The target is a polyketide cyclase from Cellulomonas, possibly a single domain of the protein.

Target sequence: MGRVTSIPIDAVVRSFPVDAATAWELVADLRNHERWIPLTRVSLDGPARVGARVTAVSGPFARRGFPGLADVMTIDRYDPPAGAEPGVATFTKTGHVLKGHASIVVVAAGPSSSRVFWSEDVYLAGPLPRRLTGALVSPFLGAMVRYALMRARQDARATDRLRNR

Starting nanobody, numbered sequentially rather than by an antibody scheme: QVQLQESGGGLVQPGGSLRLSCAASGSLSNFISMGWYRQAPGKQRELVAAIYGGGSTYYADSVKGRFTISRDNAKNTVYLQMNSLKPEDTAVYYCTAFLRENLEMYWGQGTQVTVSS

The predicted pose of the binder on its target:
């Protein structure tokens, strides 16, 4: 049973010094995530579209193709920003270990500025209560998201400097 | 599902003030952001001011220092105080809200602000 995806009030938020379309191209292209997230390989089964499967594998040797913790997701919504409309990407986690949802939202904050919202609402499969396993994984996901957005913001600044030369 | 009701527009002389109001159906804590866009004749719609769920704000450079966005959570209302109005502020002003629960953006019907002597 699918759930209406949402973004919680405590989603990680970061201002980007680029317009919404540029920020979207950086953060909503999930292949960029492997550049920012350590020890992680990301693959996509075709173009980013509703129904596409995304797999992120994390572990000491994951980038060499070895097994690791798999985060398997299906894209539920993939709406790039257009004019005043925010960019919205949502994901359902369908792996054997990680369950839940993720969202990336990009809103305009000016002609050359934007805000990116990224939430991970994740729990572990199995018999333990969702609230417990969610609470246990939340600090790690929060740290990962904050680090990834810091790296993404650095890339946005570099992209902006090249365009302005 | 969500209703945005704007008020407070009108005709004003240069240097004057107006306060726009936007009443939302439902709690403001349900919005990622609320804000005001404007569209002048022949121009693209532009973001004027926004207030985010944590209370932080954004202003376009053209209005910074003259406009103030605020909210009243008890009344589910967002305000745009517009001071020192200039003819270039003439536009239709739209209240917007981006809802956390379904990730959809809602727009009011717009209110005309005209700054003319």

All structures and binding outcomes here are predictions from modeled complexes, not measurements.

## Mutant 1: positions 52 and 105

Should the binder carry Tyr52Trp/Met105Leu, its predicted affinity falls below that of the starting design, the first baseline. The changes enlarge an aromatic in CDR2 and put a branched side chain in CDR3. Neither design docks convincingly, so no contacts explain the decline.

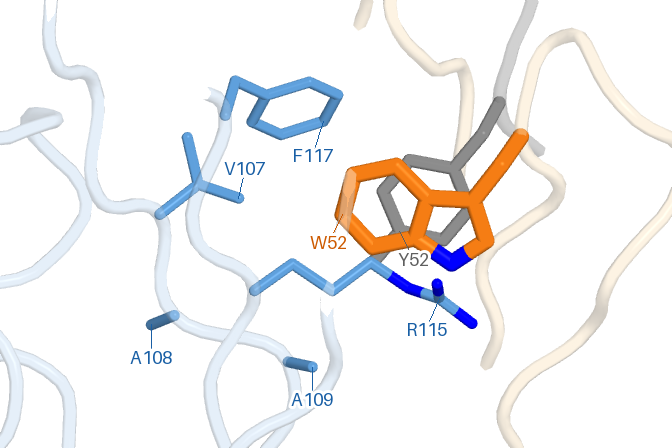
Tyr52Trp with target Val107, Ala108, Ala109, Arg115 and Phe117; close-ups show the old side chain in gray, the new in orange and target residues in blue. In every panel, a dashed line is a polar contact in that particular model; only those that persist from model to model count as bonds in the text.

## Mutant 2: positions 98 and 105

Introduced into the binder, Phe98Met/Met105Trp compromises predicted affinity. CDR3 loses an aromatic ring at one position and gains a larger one at another. The placement on the target remains uncertain, leaving the cause unknown.

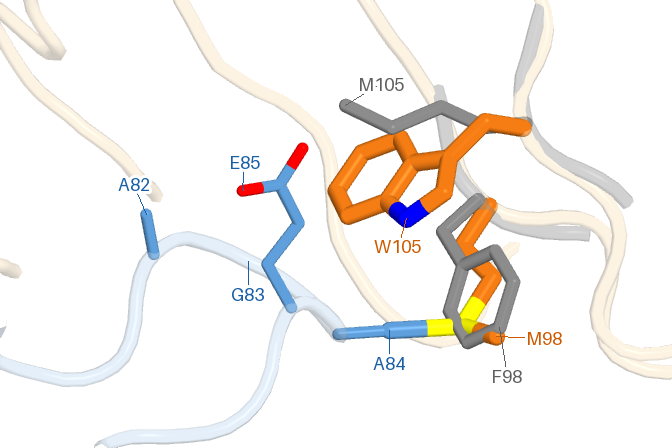
Phe98Met/Met105Trp with target Ala82, Gly83, Ala84 and Glu85, the old binder overlaid on the new pose.

## Mutant 3: positions 98 and 102

For Phe98Met/Asn102Asp, computed affinity declines from the baseline. The same ring removal now comes with an added negative charge in CDR3, again without a reliable complex to interpret.

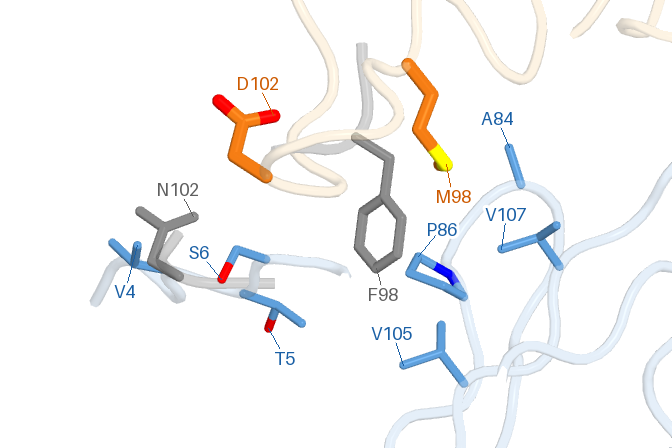
Phe98Met/Asn102Asp with target Val4, Thr5, Ser6, Ala84, Pro86, Val105 and Val107.

## Mutant 4: positions 98 and 103

As a result of Phe98Leu/Leu103Met, predicted affinity is lost. Both CDR3 positions stay hydrophobic, and the binder still finds no well-defined site. Replacing Phe98 has now accompanied repeated declines, though always with a second change. The starting design remains the baseline.

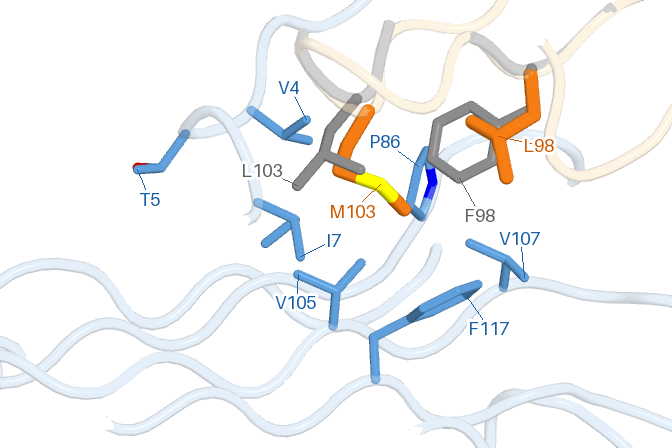
Phe98Leu/Leu103Met with target residues including Ile7, Pro86, Val105, Val107 and Phe117, the old binder overlaid on the new pose.

## Mutant 5: positions 32 and 56

With Ile32Leu/Ser56Asp, predicted binding is enhanced, and a credible complex emerges. In CDR1, Leu32 rests against target Ile7 and Phe117. In CDR2, Asp56 forms a salt bridge with target Arg115.

Leucine branches farther from the backbone than isoleucine and may fit this hydrophobic patch better, while aspartate supplies a charge that serine lacks. Their separate contributions are unknown. Both changes enter the baseline.

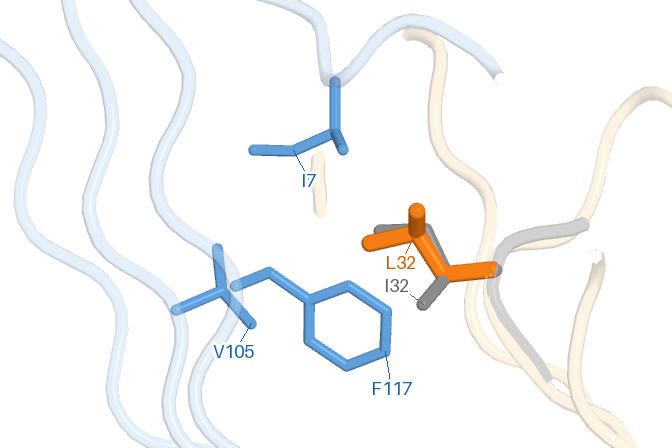
Ile32Leu with target Ile7, Val105 and Phe117.

## Mutant 6: positions 98 and 102

Once Phe98Tyr/Asn102Tyr is adopted, the binder is expected to bind more loosely, and its placement becomes unreliable again. In the baseline, Phe98 lies on target Pro86, Val88, Val105 and Val107, and the backbone of binder Asn102 hydrogen-bonds to target Arg77. A tyrosine hydroxyl may be poorly accommodated on that nonpolar surface, or a ring at 102 may disturb the loop beside the arginine.

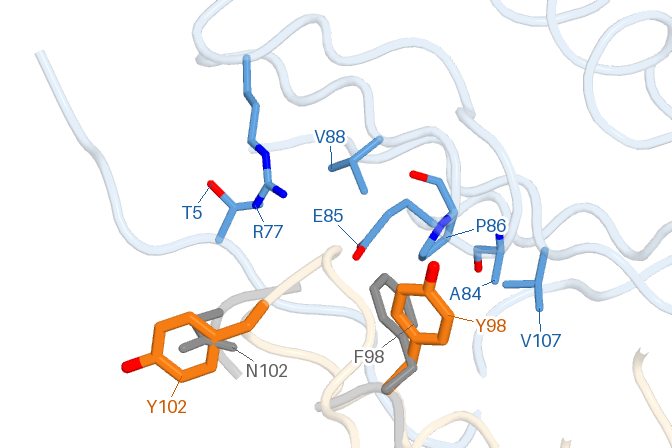
Phe98Tyr/Asn102Tyr overlaid on the baseline pose, with target residues including Arg77, Pro86, Val88 and Val107.

## Mutant 7: positions 52 and 56

Should the binder carry Tyr52Leu/Asp56Gln, its predicted affinity falls sharply, with no dependable docking. Both original residues engage target Arg115, Tyr52 by packing and Asp56 through its salt bridge. Leucine offers no flat aromatic face and glutamine no charge, so the mutant plausibly weakens both ways of holding the arginine.

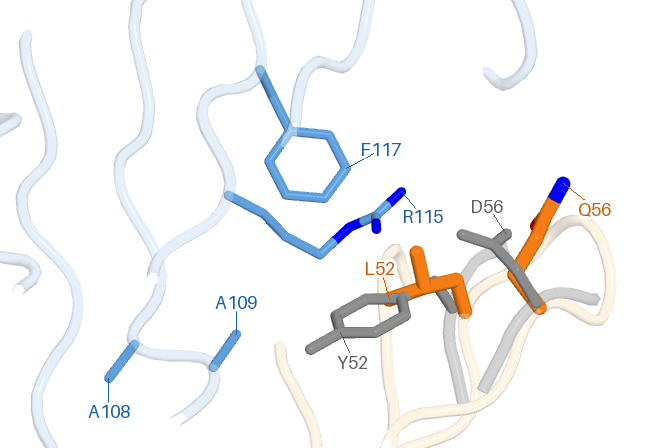
Tyr52Leu/Asp56Gln overlaid on the baseline pose, with target Ala108, Ala109, Arg115 and Phe117.

## Mutant 8: positions 56 and 101

Introduced into the binder, Asp56Ser/Glu101Arg severely compromises modeled affinity and leaves the complex ill-defined. Restoring serine removes the charge that pairs with target Arg115. Binder Glu101 only grazes target Thr5 and Ser6, making the salt bridge the likelier explanation. Still, reversing a charge could matter near a site containing arginines, even with little direct contact.

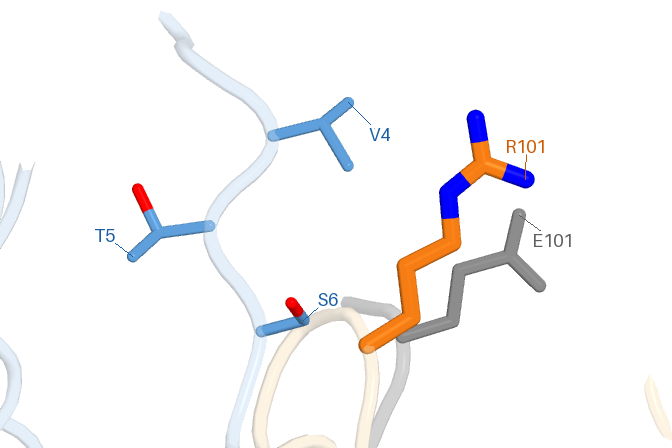
Glu101Arg overlaid on the baseline pose, with target Val4, Thr5 and Ser6.

## Mutant 9: positions 52 and 103

For Tyr52Asn/Leu103Gly, predicted affinity drops far below the baseline, and no clear binding mode survives. Asparagine removes the ring that lies against target Arg115. Binder Leu103 normally packs against target Ile7, Val88 and Val105 while its backbone hydrogen-bonds to target Arg77. Glycine can in principle keep a backbone bond, but it gives up the packing and probably loosens the loop.

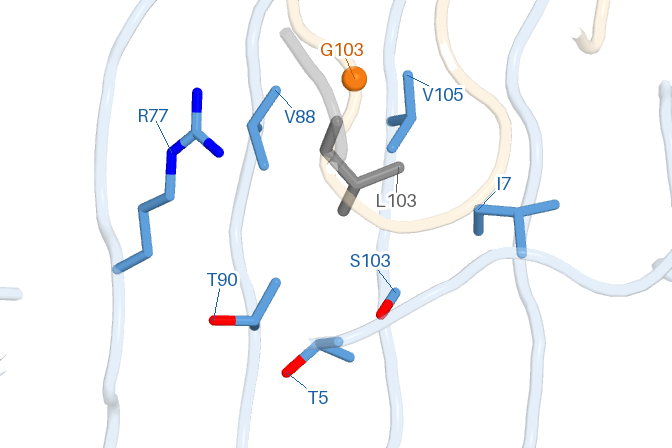
Leu103Gly overlaid on the baseline pose, with target residues including Ile7, Arg77, Val88 and Val105.

## Mutant 10: positions 98 and 100

As a result of Phe98Tyr/Arg100Met, much predicted affinity is lost, along with any trustworthy placement. Tyrosine again brings a hydroxyl to the nonpolar patch under Phe98.

In the baseline, binder Arg100 pairs backbone to backbone with target Ile7, also hydrogen-bonds to the main chain of target Ile7 and Pro8, and packs along target Ile7 and Ile9. Methionine can mimic arginine's aliphatic stem but not its hydrogen-bonding tip, which may add to the loss.

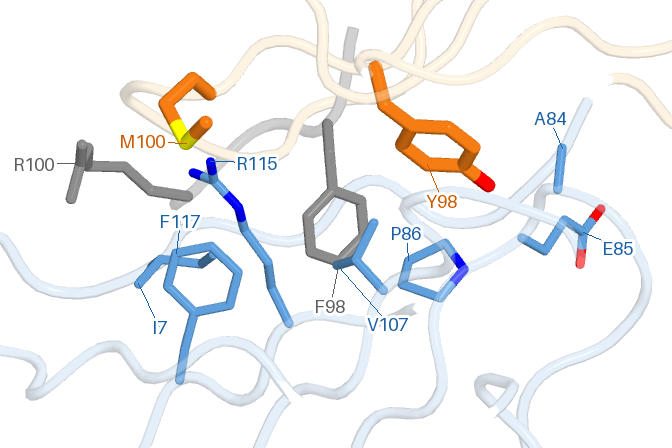
Phe98Tyr/Arg100Met with target residues including Ile7, Pro86, Val107, Arg115 and Phe117.

## Mutant 11: positions 57 and 58

With Thr57Glu/Tyr58Asp, predicted binding is greatly enhanced. Binder Tyr58 lay against target Ala109 and Gly110. Asp58 keeps the Ala109 contact and both packs against and forms a salt bridge with target Arg115. Position 57 goes from no consistent contact to brushing that arginine, and binder Tyr52 now also reaches target Phe117.

Arginine's broad, charged tip can engage several carboxylates, so the new salt bridge is the most apparent explanation. Glu57 may add longer-range attraction, but the two changes are not tested apart. Both join the baseline.

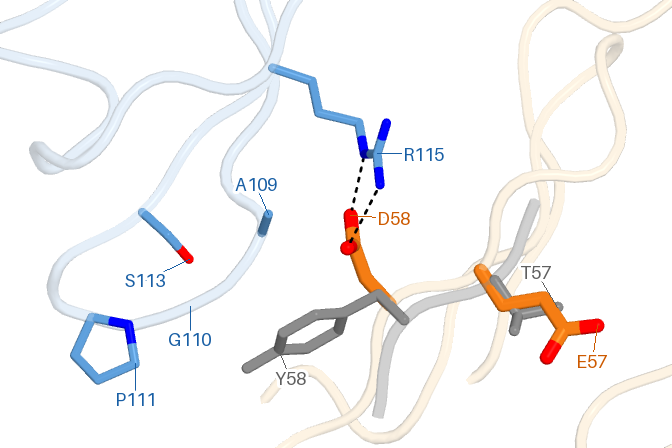
Thr57Glu/Tyr58Asp with target Ala109, Gly110, Pro111, Ser113 and Arg115.

## Mutant 12: positions 32 and 103

Once Leu32Lys/Leu103Phe is adopted, the binder is predicted to bind far more loosely, without a settled orientation. Lysine puts a charge where Leu32 touches target Phe117. Phenylalanine puts a rigid ring where Leu103 fits against target Val88 and Val105 and bonds through its backbone to target Arg77. Burying the charge or crowding the valines could each account for the result.

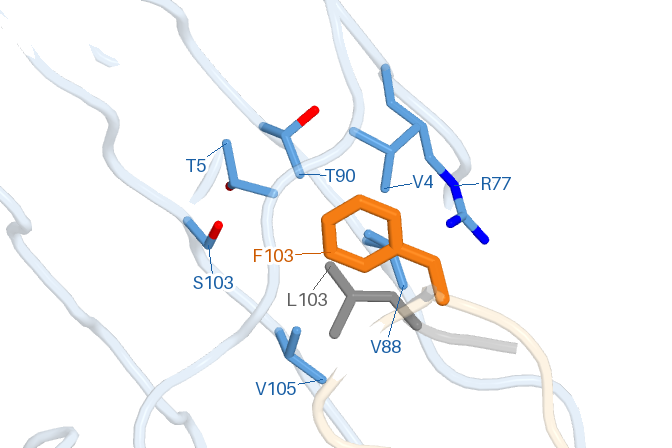
Leu103Phe overlaid on the baseline pose, with target residues including Arg77, Val88, Thr90 and Val105.

## Mutant 13: positions 32 and 102

Should the binder carry Leu32Phe/Asn102Trp, its computed affinity falls steeply, and it shifts on the target. Phe32 keeps leucine's contact with target Phe117 and adds target Ala11. However, Trp102 only skims target Arg77, which the Asn102 backbone had hydrogen-bonded, and binder Glu104 loses its salt bridge to the same arginine. Either larger ring may displace CDR3, apparently costing more than the added packing returns.

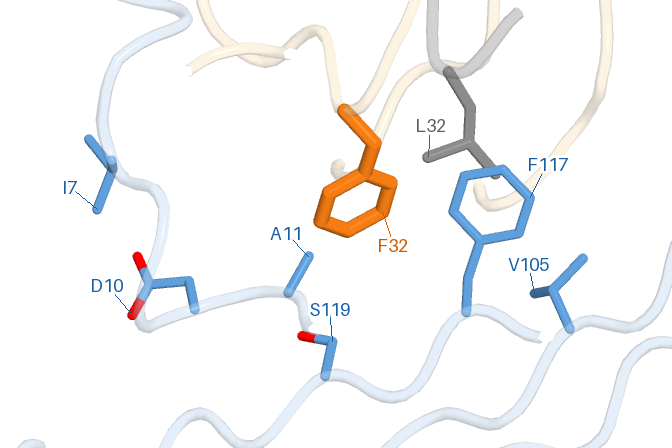
Leu32Phe with target residues including Ile7, Ala11, Val105 and Phe117.

## Mutant 14: positions 52 and 98

Introduced into the binder, Tyr52Trp/Phe98Asp badly compromises predicted affinity and produces a different binding mode. Tyr52 lay against target Arg115 and Phe117, whereas Trp52 packs on target Val13 and hydrogen-bonds to its backbone. Position 98 leaves target Pro86, Val88 and Val105, and its aspartate instead forms a salt bridge with target Arg115.

A carboxylate is ill-suited to the original hydrophobic patch and may drive the rearrangement. Evidently, a salt bridge to Arg115 is not enough when the surrounding fit changes.

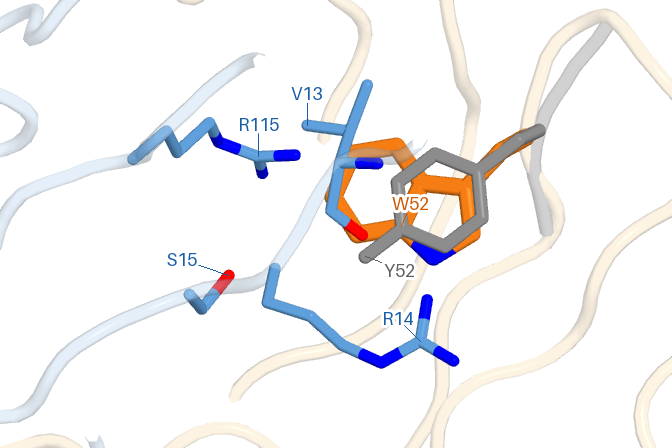
Tyr52Trp with target Val13, Arg14, Ser15 and Arg115, the old binder overlaid on the new pose.

## Mutant 15: positions 33 and 105

For Ser33Ile/Met105Leu, predicted affinity improves over the baseline. Binder Ser33 had no persistent contact, whereas Ile33 packs against target Val107 and Phe117, extending the hydrophobic face of CDR1. Binder Met105 touched target Pro86, and Leu105 also covers the neighboring Ala84 and Glu85. Binder Asp58 stops packing against target Arg115 but keeps its salt bridge.

The added nonpolar contact probably explains the gain. Met105Leu also appears in mutant 1, but a different partner and background prevent any estimate of its own effect. Both changes are carried forward.

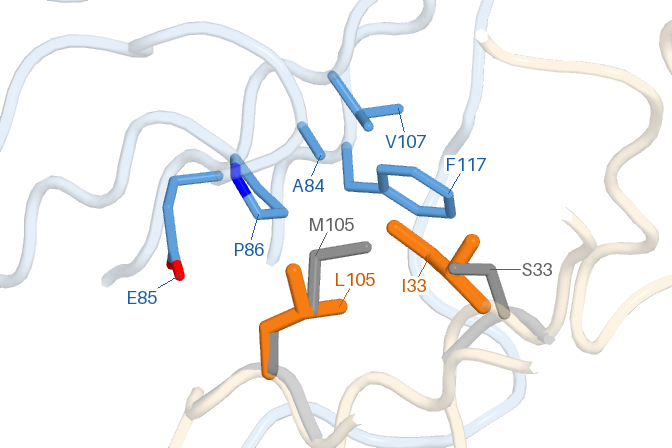
Ser33Ile/Met105Leu with target Ala84, Glu85, Pro86, Val107 and Phe117.

## Mutant 16: positions 103 and 105

As a result of Leu103Gly/Leu105Ile, predicted affinity is heavily reduced, and the docking becomes uncertain. Glycine removes the side chain that meets target Ile7 and Val88 and may unsettle the backbone bond to target Arg77. Isoleucine moves the branch point of a residue lying along target Ala84, Glu85 and Pro86. Losing Leu103 is the more drastic change and echoes mutant 9, although neither mutant isolates it.

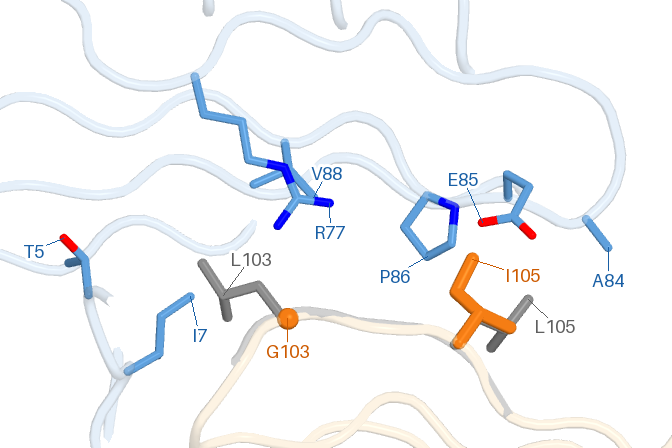
Leu103Gly/Leu105Ile overlaid on the baseline pose, with target residues including Ile7, Arg77, Ala84, Glu85, Pro86 and Val88.

## What the target wants

The best design is mutant 15, which carries Ile32Leu/Ser33Ile/Ser56Asp/Thr57Glu/Tyr58Asp/Met105Leu. It has a well-defined modeled interface and is predicted to bind far better than the start.

Final sequence: QVQLQESGGGLVQPGGSLRLSCAASGSLSNFLIMGWYRQAPGKQRELVAAIYGGGDEDYADSVKGRFTISRDNAKNTVYLQMNSLKPEDTAVYYCTAFLRENLELYWGQGTQVTVSS

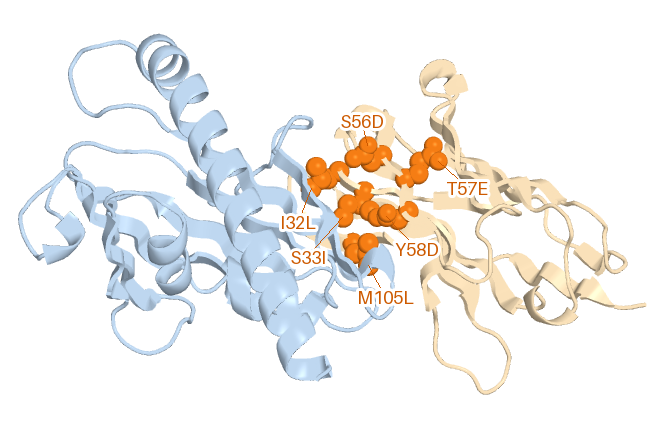
The whole final complex, with the target pale blue, the binder pale orange and side chains that differ from the start as orange spheres.

The predictions favor close hydrophobic packing on the target's strands, supported by acidic partners for its arginines. In CDR1, aliphatic Leu32 and Ile33 cover target Ile7, Val107 and Phe117. In CDR2, Asp56 and Asp58 pair with target Arg115, with Glu57 alongside and the Tyr52 ring against target Arg115 and Phe117.

In CDR3, they favor nonpolar Phe98 and Leu103 over target Ile7, Pro86, Val88 and Val105, and Arg100 hydrogen-bonded to the backbone of target Ile7. Target Arg77 is held by the backbone of binder Asn102 and Leu103 and by the charge of Glu104. Binder Leu105 covers the target loop from Ala84 to Pro86. The framework contributes contacts never varied here: Tyr37 and Trp107 touch target Ala84, and Leu47 touches target Ala109.

Since every mutant combines two changes, the cautions about single positions are inferences. The predictions disfavor neutralizing Asp56, replacing Tyr52, Phe98 or Arg100, and exchanging Leu103 for glycine, methionine or phenylalanine. They also argue against a positive charge or added bulk at binder position 32, and against large rings at 102, where the loop must stay close to target Arg77.